Side-chain swaps in a nanobody designed against a bacterial Aha1-like domain

The starting design was a 123-residue nanobody, modelled with its three complementarity-determining regions (CDRs) against a bacterial protein containing an Activator of Hsp90 ATPase homologue 1/2-like C-terminal domain. All structures, and the binding outcomes drawn from them, were computed rather than measured.

Target sequence: MSTATTDVVVTPVSDREIHMERDFDAPVAKVWDAFSRIEKLSRWWGRGHTLDVERWEFRKGGHWRFVERVGDEAWGFEGRFAEITPEKRIVQTFEYDGAPGHVSVDTTTFVDLGDGRTRVLTDTSFHTPEDCKAMVDAGMATGLSEGYRVLDGILAEKN

Starting nanobody: DVQLVESGGGLVQPGGSLRLSCVASGFSFLFFLMGWVRQAPGKGLEWVSDIMGGGKSYYADSVKGRFAISRDNAKNTLYLQMNRLKPEDTAVYYCARHSIFTGGTGLGPNFIAGQGTQVTVSS

Predicted starting complex, target first:
Amino acid sequence: MSTATTDVVVTPVSDREIHMERDFDAPVAKVWDAFSRIEKLSRWWGRGHTLDVERWEFRKGGHWRFVERVGDEAWGFEGRFAEITPEKRIVQTFEYDGAPGHVSVDTTTFVDLGDGRTRVLTDTSFHTPEDCKAMVDAGMATGLSEGYRVLDGILAEKN
Amino acid sequence: DVQLVESGGGLVQPGGSLRLSCVASGFSFLFFLMGWVRQAPGKGLEWVSDIMGGGKSYYADSVKGRFAISRDNAKNTLYLQMNRLKPEDTAVYYCARHSIFTGGTGLGPNFIAGQGTQVTVSS
């Protein structure tokens, strides 16, 4: 039986910038582990679907590339890491195969709330207002929320 | 503000062909997975075909080899070429805009379909 979880809170910051946040009932180190270790990240990033990891070079300047399989369809995503600060922040580019050349920058921030809880912030900067609107309309927040629900299960596992 | 307008349906004999069109407006057409779903009389929605902005396409088994999906991103237009039509292809065909990030749920909160165009395959 799943416990009640908070949904992703979405705040437009400008016509090109979206802030999203979600709280987790796990300490920062455990949440960081689930974002930084591919063995865990690959279990939740695909929102319960098969995720083929084609590249995972988790360092400044490294490439990442995932292919999510949904039925017969394959959805490719990729980017580069601009900053990795353990247990604090990841900055990376994001590009979807279906819309080549439309690149955004995601900043993921890990905030210790105390009492074994963590807030994860995602700040996305899009190149144009049109890209921002398209990504919101395509279900960016819903997709993140679906992935985070799977992540709750991973964070509840005993190590 | 988002509109999907289908056309090209009609009455055709078994073995015949039709080409459906869908003109899209009100959103960044290139960004979205576009597709066709259909509803036969008294049945639920059935997925037919999808195509990504870059042209990669997918088909339900029931139409593979007979139907060809395509898109003209400059004209914001989606097409479905239907060949070797069978009576079981009779349905209202809907142009659909799918969500990118809600995998496996073609009817999620960002799913949008047009008014549909009737295809009838009958001798």
């Amino acid at each position: 039986m799943s416990t009640a979880t908070t949904d992703v809170v979405v705040t437009p910051v400008s016509d090109r910038e979206i802030h999203m946040e979600r709280d987790f009932d796990a300490p920062v180190a455990k949440v960081w582990d689930a974002f930084s270790r591919i063995e865990k990240l690959s279990r939740w990033w695909g929102r319960g679907h098969t995720l083929d990891v084609e590249r995972w070079e988790f360092r400044k300047g490294g490439h990442w590339r995932f292919v999510e399989r949904v039925g017969d369809e394959a959805w490719g995503f990729e980017g580069r890491f601009a900053e990795i600060t353990p247990e604090k922040r990841i900055v990376q580019t994001f590009e979807y195969d279906g819309a080549p050349g439309h690149v955004s920058v995601d900043t993921t921030t890990f905030v210790d709330l105390g009492d074994g809880r963590t807030r994860v912030l995602t700040d996305t900067s899009f190149h144009t207002p049109e890209d921002c609107k398209a990504m919101v309309d395509a279900g960016m927040a819903t997709g993140l929320s679906e992935g985070y629900r799977v992540l709750d299960g991973i964070l509840a596992e005993k190590n | 503000d988002v509109q999907l307008v289908e056309s090209g349906g009609g009455l055709v004999q078994p073995g015949g062909s039709l080409r459906l069109s869908c003109v899209a407006s009100g959103f960044s057409f290139l960004f979205f997975l576009m597709g066709w779903v259909r509803q036969a009389p008294g049945k639920g929605l059935e997925w037919v075909s999808d195509i990504m902005g870059g042209g990669k396409s997918y088909y339900a088994d029931s139409v593979k080899g007979r139907f060809a999906i395509s898109r003209d991103n400059a004209k914001n237009t989606l097409y479905l070429q239907m060949n070797r039509l069978k009576p079981e292809d009779t349905a209202v065909y809907y142009c659909a805009r799918h969500s990118i990030f809600t995998g496996g749920t073609g009817l999620g909160p960002n799913f949008i379909a047009g008014q549909g165009t009737q295809v009838t395959v009958s001798s």

Residues were numbered sequentially along each chain, without an antibody scheme. In the binder's CDR3, I100 and F101 lay between the target's aromatic strand residues W75, F77, F94 and Y96 and its helical stretch around M135 and A138, flanked by the binder's S99 and T102. In CDR1, F31 and F32 rested along that stretch, while L33 met target W75. Around CDR2, the binder's D50, M52 and Y58 faced target residues D72 to W75. Each variant was built on the best design so far, the current lead, and compared with it.

The F31->E variant was predicted to bind less strongly than the starting design. The binder's phenylalanine had filled a niche between target loop residues A99 and H102 and helix residues D131, A134 and M135. With glutamate, the complex could not be placed reliably. The swap probably both removed useful ring surface and brought a negative charge near target D131.

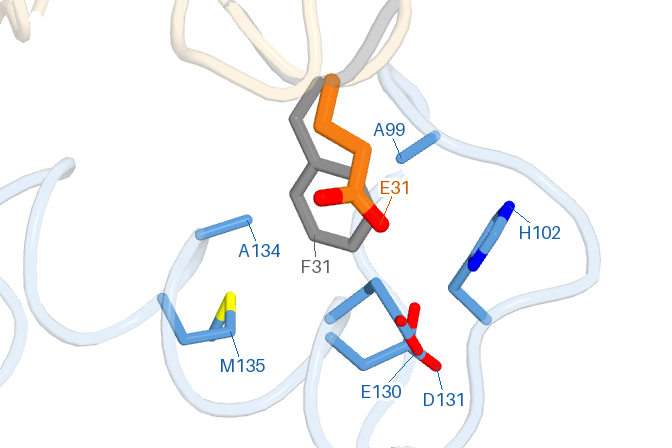
F31->E laid onto the earlier design's pose, with the old side chain in gray, the new one in orange and target residues, including A99, H102 and D131, in blue. Dashes in these pictures mark polar contacts in a single prediction; some don't hold up in repeat predictions, and the text doesn't count them.

Benchmarked against the starting design, the M52->A variant ranked higher for predicted binding. The CDR2 methionine had leaned on target W75, whereas alanine only grazed target Y96 and G98, and binder I100 lost its contact with target A138. These losses did not explain the gain, although less bulk may have let the neighboring loops settle better. This variant became the current lead.

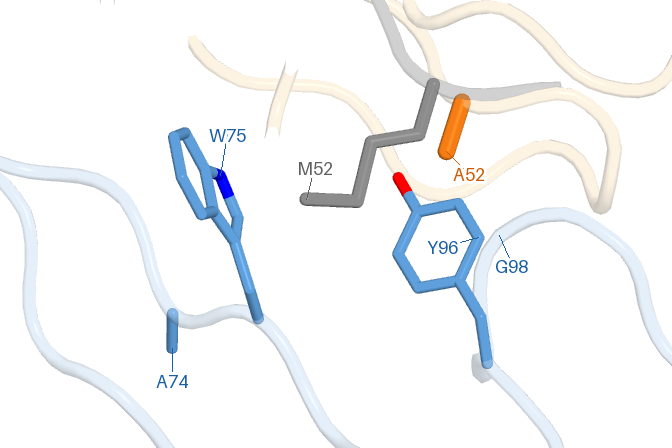
M52->A beside target A74, W75, Y96 and G98.

For F31->Y, binding was expected to be about on par with the current lead's. Tyrosine kept a ring against target H102, D131 and A134 and added hydrogen bonds to H102 and D131, but no longer rested on A99 or M135. The polar gains may have offset the lost nonpolar contact, and the lead stayed unchanged.

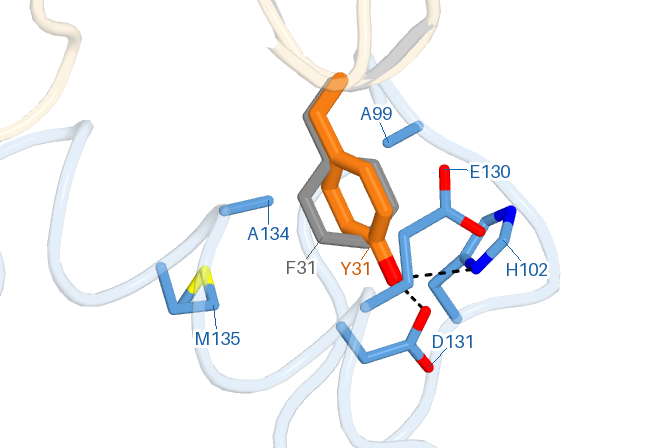
F31->Y among target A99, H102, D131, A134 and M135.

T102->N appeared detrimental to predicted binding. The CDR3 threonine had sat against target G139 and T142, where a short loop ran into a helix. Asparagine only brushed target R47 and M135, and binder F101 lost its backbone hydrogen bond to R47. The compact, branched threonine may therefore have helped position its neighbor.

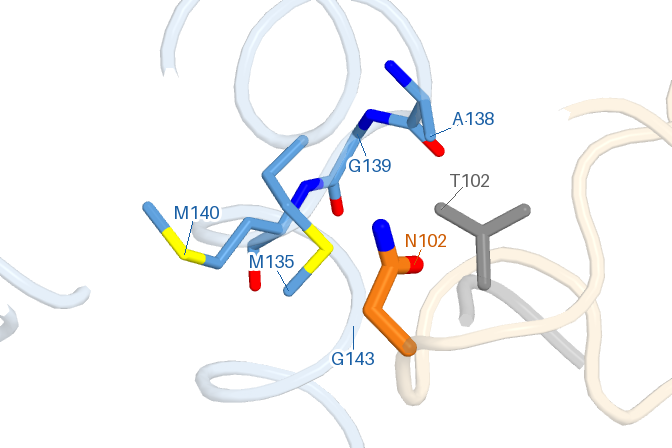
T102->N, with the old binder laid onto the new pose, near target M135, G139 and G143.

Modelled binding under F32->T was severely impaired. The CDR1 ring had covered target helix residues D137 and A138, and no dependable arrangement emerged without it. Threonine was probably too short and too polar to cover the same surface.

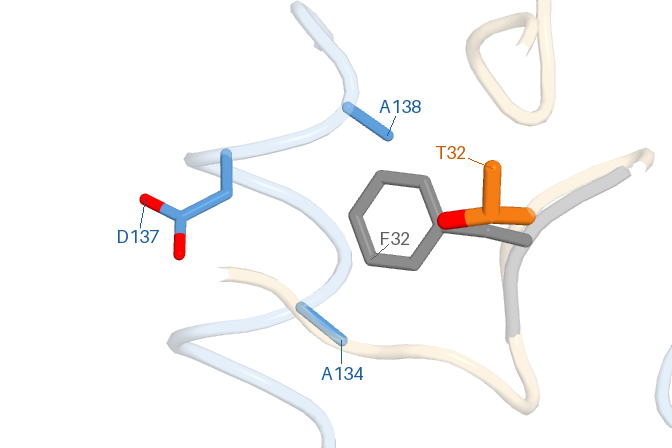
F32->T beside target A134, D137 and A138.

Computationally, the binder carrying I100->E bound very unfavorably compared with the current lead. Isoleucine had nestled against target W75, F77 and Y96 while its backbone hydrogen-bonded to R47. The variant's placement was uncertain, plausibly because burying a carboxylate among aromatic rings would strip it of water with little compensation.

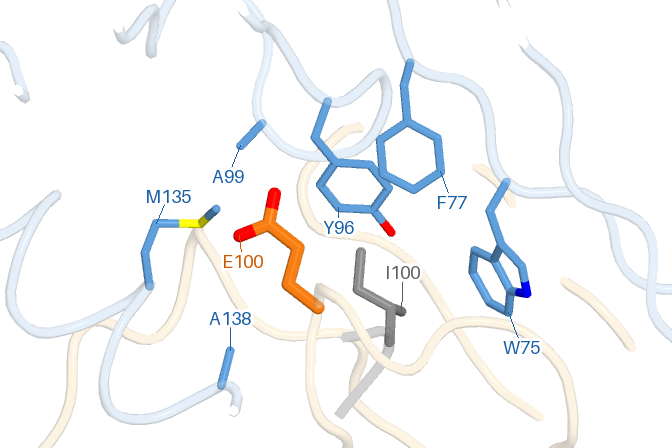
I100->E with target W75, F77 and Y96.

The T102->Q variant was predicted to bind far less strongly than the current lead. Threonine's fit against target G139 and T142 gave way to a complex with no well-defined geometry. Both amides had now fared worse here, suggesting that the site suited a small branched side chain better than a longer polar one.

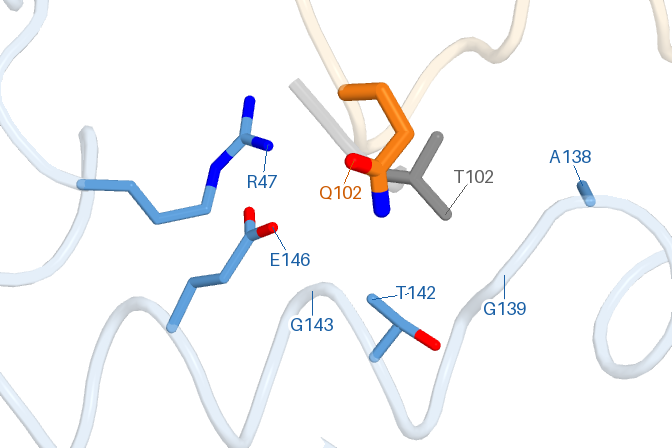
T102->Q near target R47, G139, T142 and E146.

Set against the current lead, D50->S ranked far lower for predicted binding. The aspartate, at the base of CDR2, had touched target strand residue E73 despite their like charges. Serine might have been expected to relieve that repulsion, yet the binder could no longer be positioned with confidence. The contacts did not account for this result.

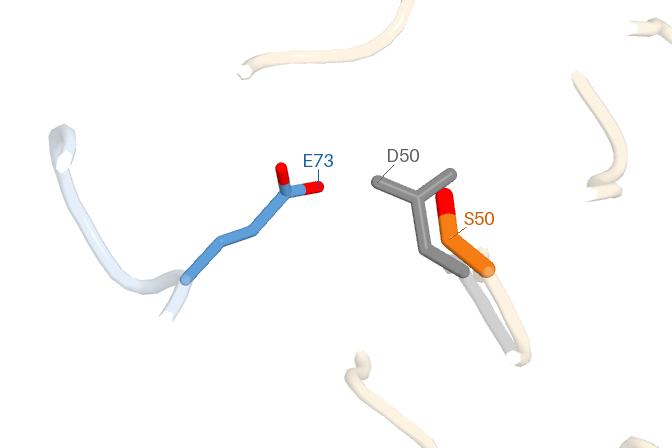
D50->S opposite target E73.

For F32->N + D50->K, binding was expected to be weaker than the current lead's. Lysine turned the like-charge pairing with target E73 into a salt bridge, but asparagine kept only a faint touch on A138 where the ring had covered D137 and A138. Binder F101 left target F77 and F94, and binder T102 left G139, while binder L30 and F101 gained contacts with target A99 and G143, respectively. The salt bridge apparently did not make up for the disturbed nonpolar contacts, though the effects of the two swaps could not be separated.

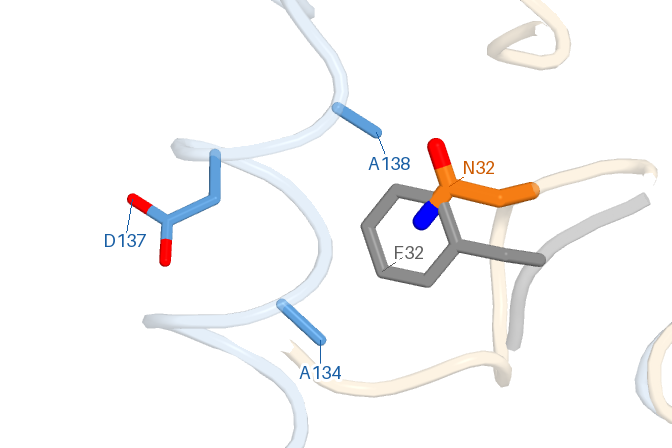
The F32->N swap with target A134, D137 and A138.

S99->P + F101->H appeared highly detrimental to computed binding. The serine had hydrogen-bonded to the backbone of target A138, and the phenylalanine had occupied a pocket lined by target F77, F94, M135 and M140. No trustworthy model of the variant complex resulted. Proline removed a hydroxyl and constrained the backbone, while histidine offered a smaller, more polar ring to a greasy pocket, so either could have been responsible.

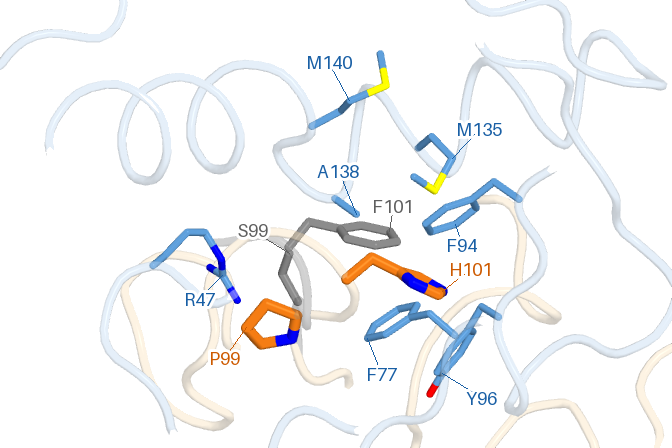
S99->P + F101->H with target F77, F94, M135, A138 and M140.

Predicted binding under D50->G + Y58->E was greatly impaired. Both original residues had touched target E73, and the tyrosine had also hydrogen-bonded to the backbone of A74. The variant had no reliable binding orientation. Glutamate may have been repelled by target D72 and E73, but losing binder D50 had already proved costly alone, so the tyrosine's importance remained unresolved.

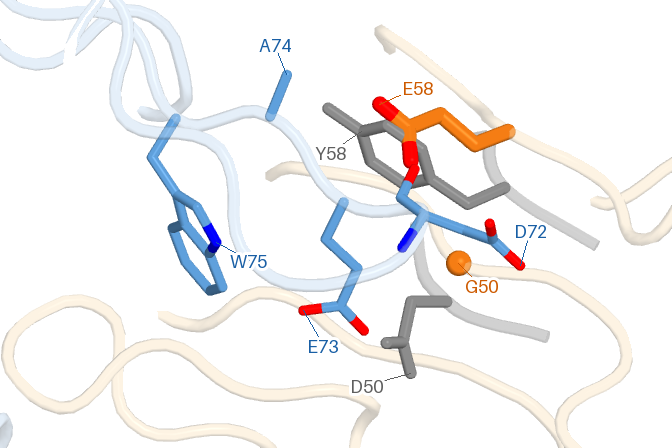
D50->G + Y58->E facing target D72, E73, A74 and W75.

Computationally, the S99->L variant bound unfavorably compared with the current lead. Leucine still touched target A138 but could not supply serine's hydrogen bond to its backbone, and binder T102 lost contact with target G139. A small hydrogen-bonding group seemed more useful here than added nonpolar bulk.

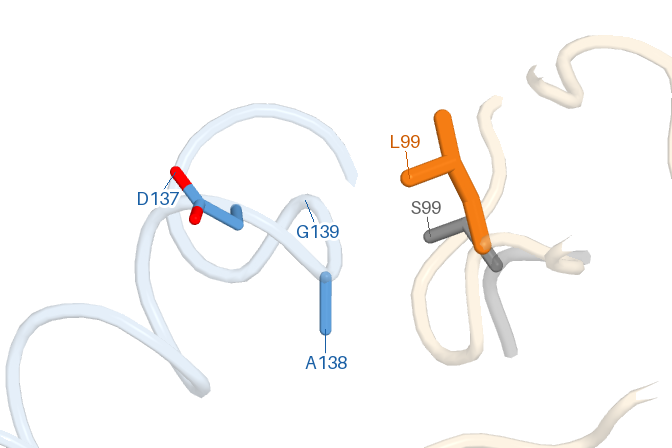
S99->L beside target D137, A138 and G139.

The F31->Y + G54->S variant was predicted to bind more strongly than the current lead. Tyrosine again hydrogen-bonded to target H102 and D131 and gave up M135, this time retaining A99. In CDR2, serine preserved glycine's backbone hydrogen bond with target G98 and added contact with G98 and P100 in the same loop. Because F31->Y alone had made little difference, the gain probably depended on G54->S, by itself or together with the tyrosine. Both swaps were carried forward.

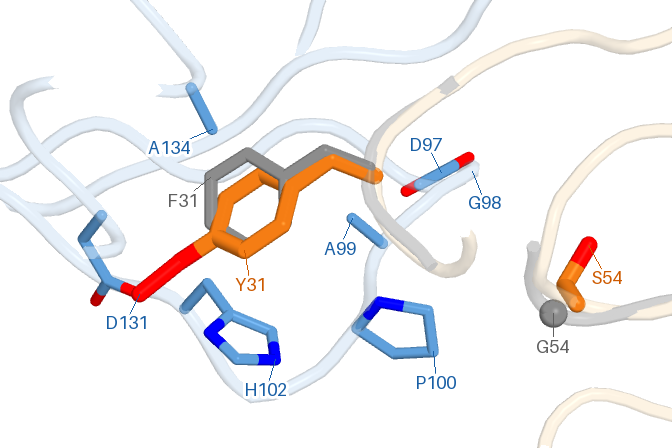
F31->Y + G54->S with target G98, A99, P100, H102 and D131.

Benchmarked against this new lead, D50->H ranked far lower for predicted binding. Aspartate had still been lying against target E73, whereas the histidine variant could not be placed with any certainty. Every variant lacking D50 had fared worse, whether its replacement was small or large. The interface offered no clear reason, and the aspartate may instead have supported the nanobody's own loop structure.

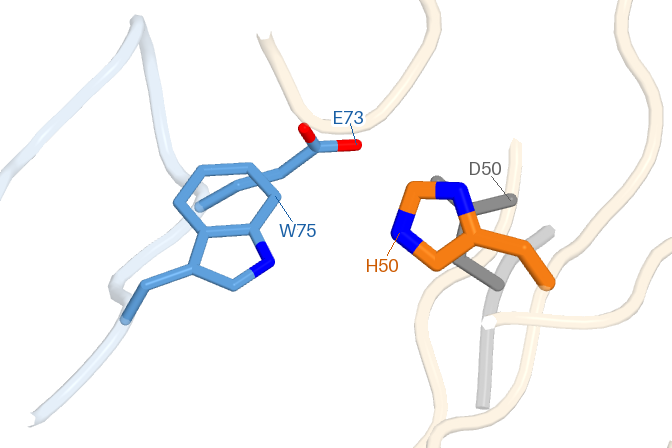
D50->H near target E73 and W75.

For T105->G, binding was expected to be stronger than the current lead's. This CDR3 threonine had made no consistent contact with the target, and glycine only skimmed target E73 and W75. Direct contact thus explained little, although glycine may have relieved crowding or allowed a more suitable backbone turn. The swap was kept.

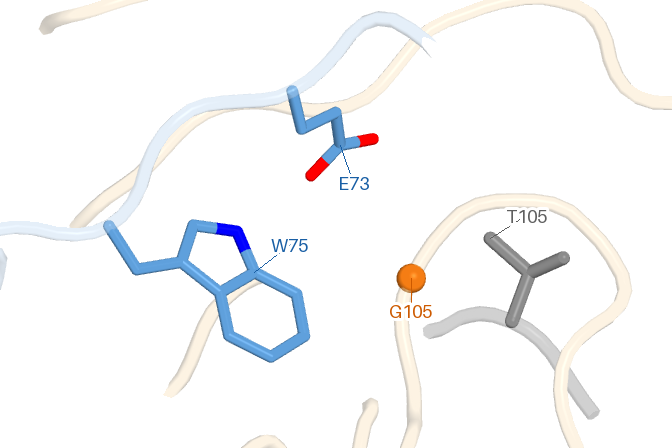
T105->G near target E73 and W75.

The best design overall carried F31->Y + M52->A + G54->S + T105->G. It ranked far above the starting design for predicted binding, and its interface was modelled with confidence.

Final nanobody: DVQLVESGGGLVQPGGSLRLSCVASGFSFLYFLMGWVRQAPGKGLEWVSDIAGSGKSYYADSVKGRFAISRDNAKNTLYLQMNRLKPEDTAVYYCARHSIFTGGGGLGPNFIAGQGTQVTVSS

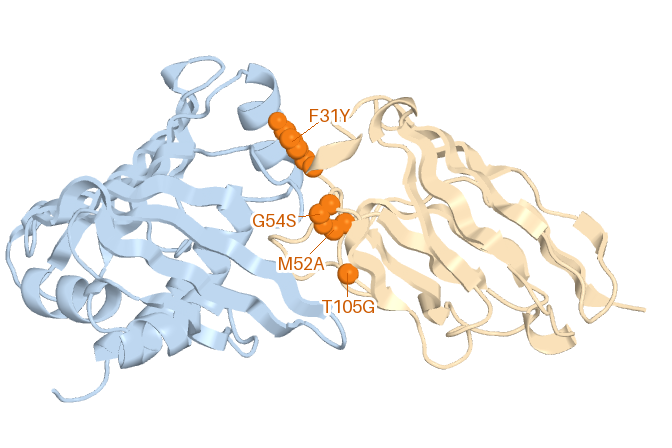
The whole final complex, with the target in pale blue, the binder in pale orange and the side chains that differ from the start as orange spheres.

Taken together, the predictions favored a nonpolar center, with binder I100 against target W75, F77 and Y96 and binder F101 in the adjoining pocket, although F101 was never swapped alone. Beside these, they favored a small hydrogen-bonding residue at binder position 99 and a compact threonine at 102. Along the target helix, they preferred aromatic rings, either phenylalanine or tyrosine at binder position 31 and phenylalanine at 32. Small residues suited binder positions 52, 54 and 105, with serine at 54 reaching the target's G98 loop. Opposite target E73, the predictions favored keeping binder D50 despite the apparent charge conflict and, less certainly, Y58. They disfavored acidic side chains at binder positions 31 and 100, small polar replacements for the ring at 32, and larger side chains at 99 and 102.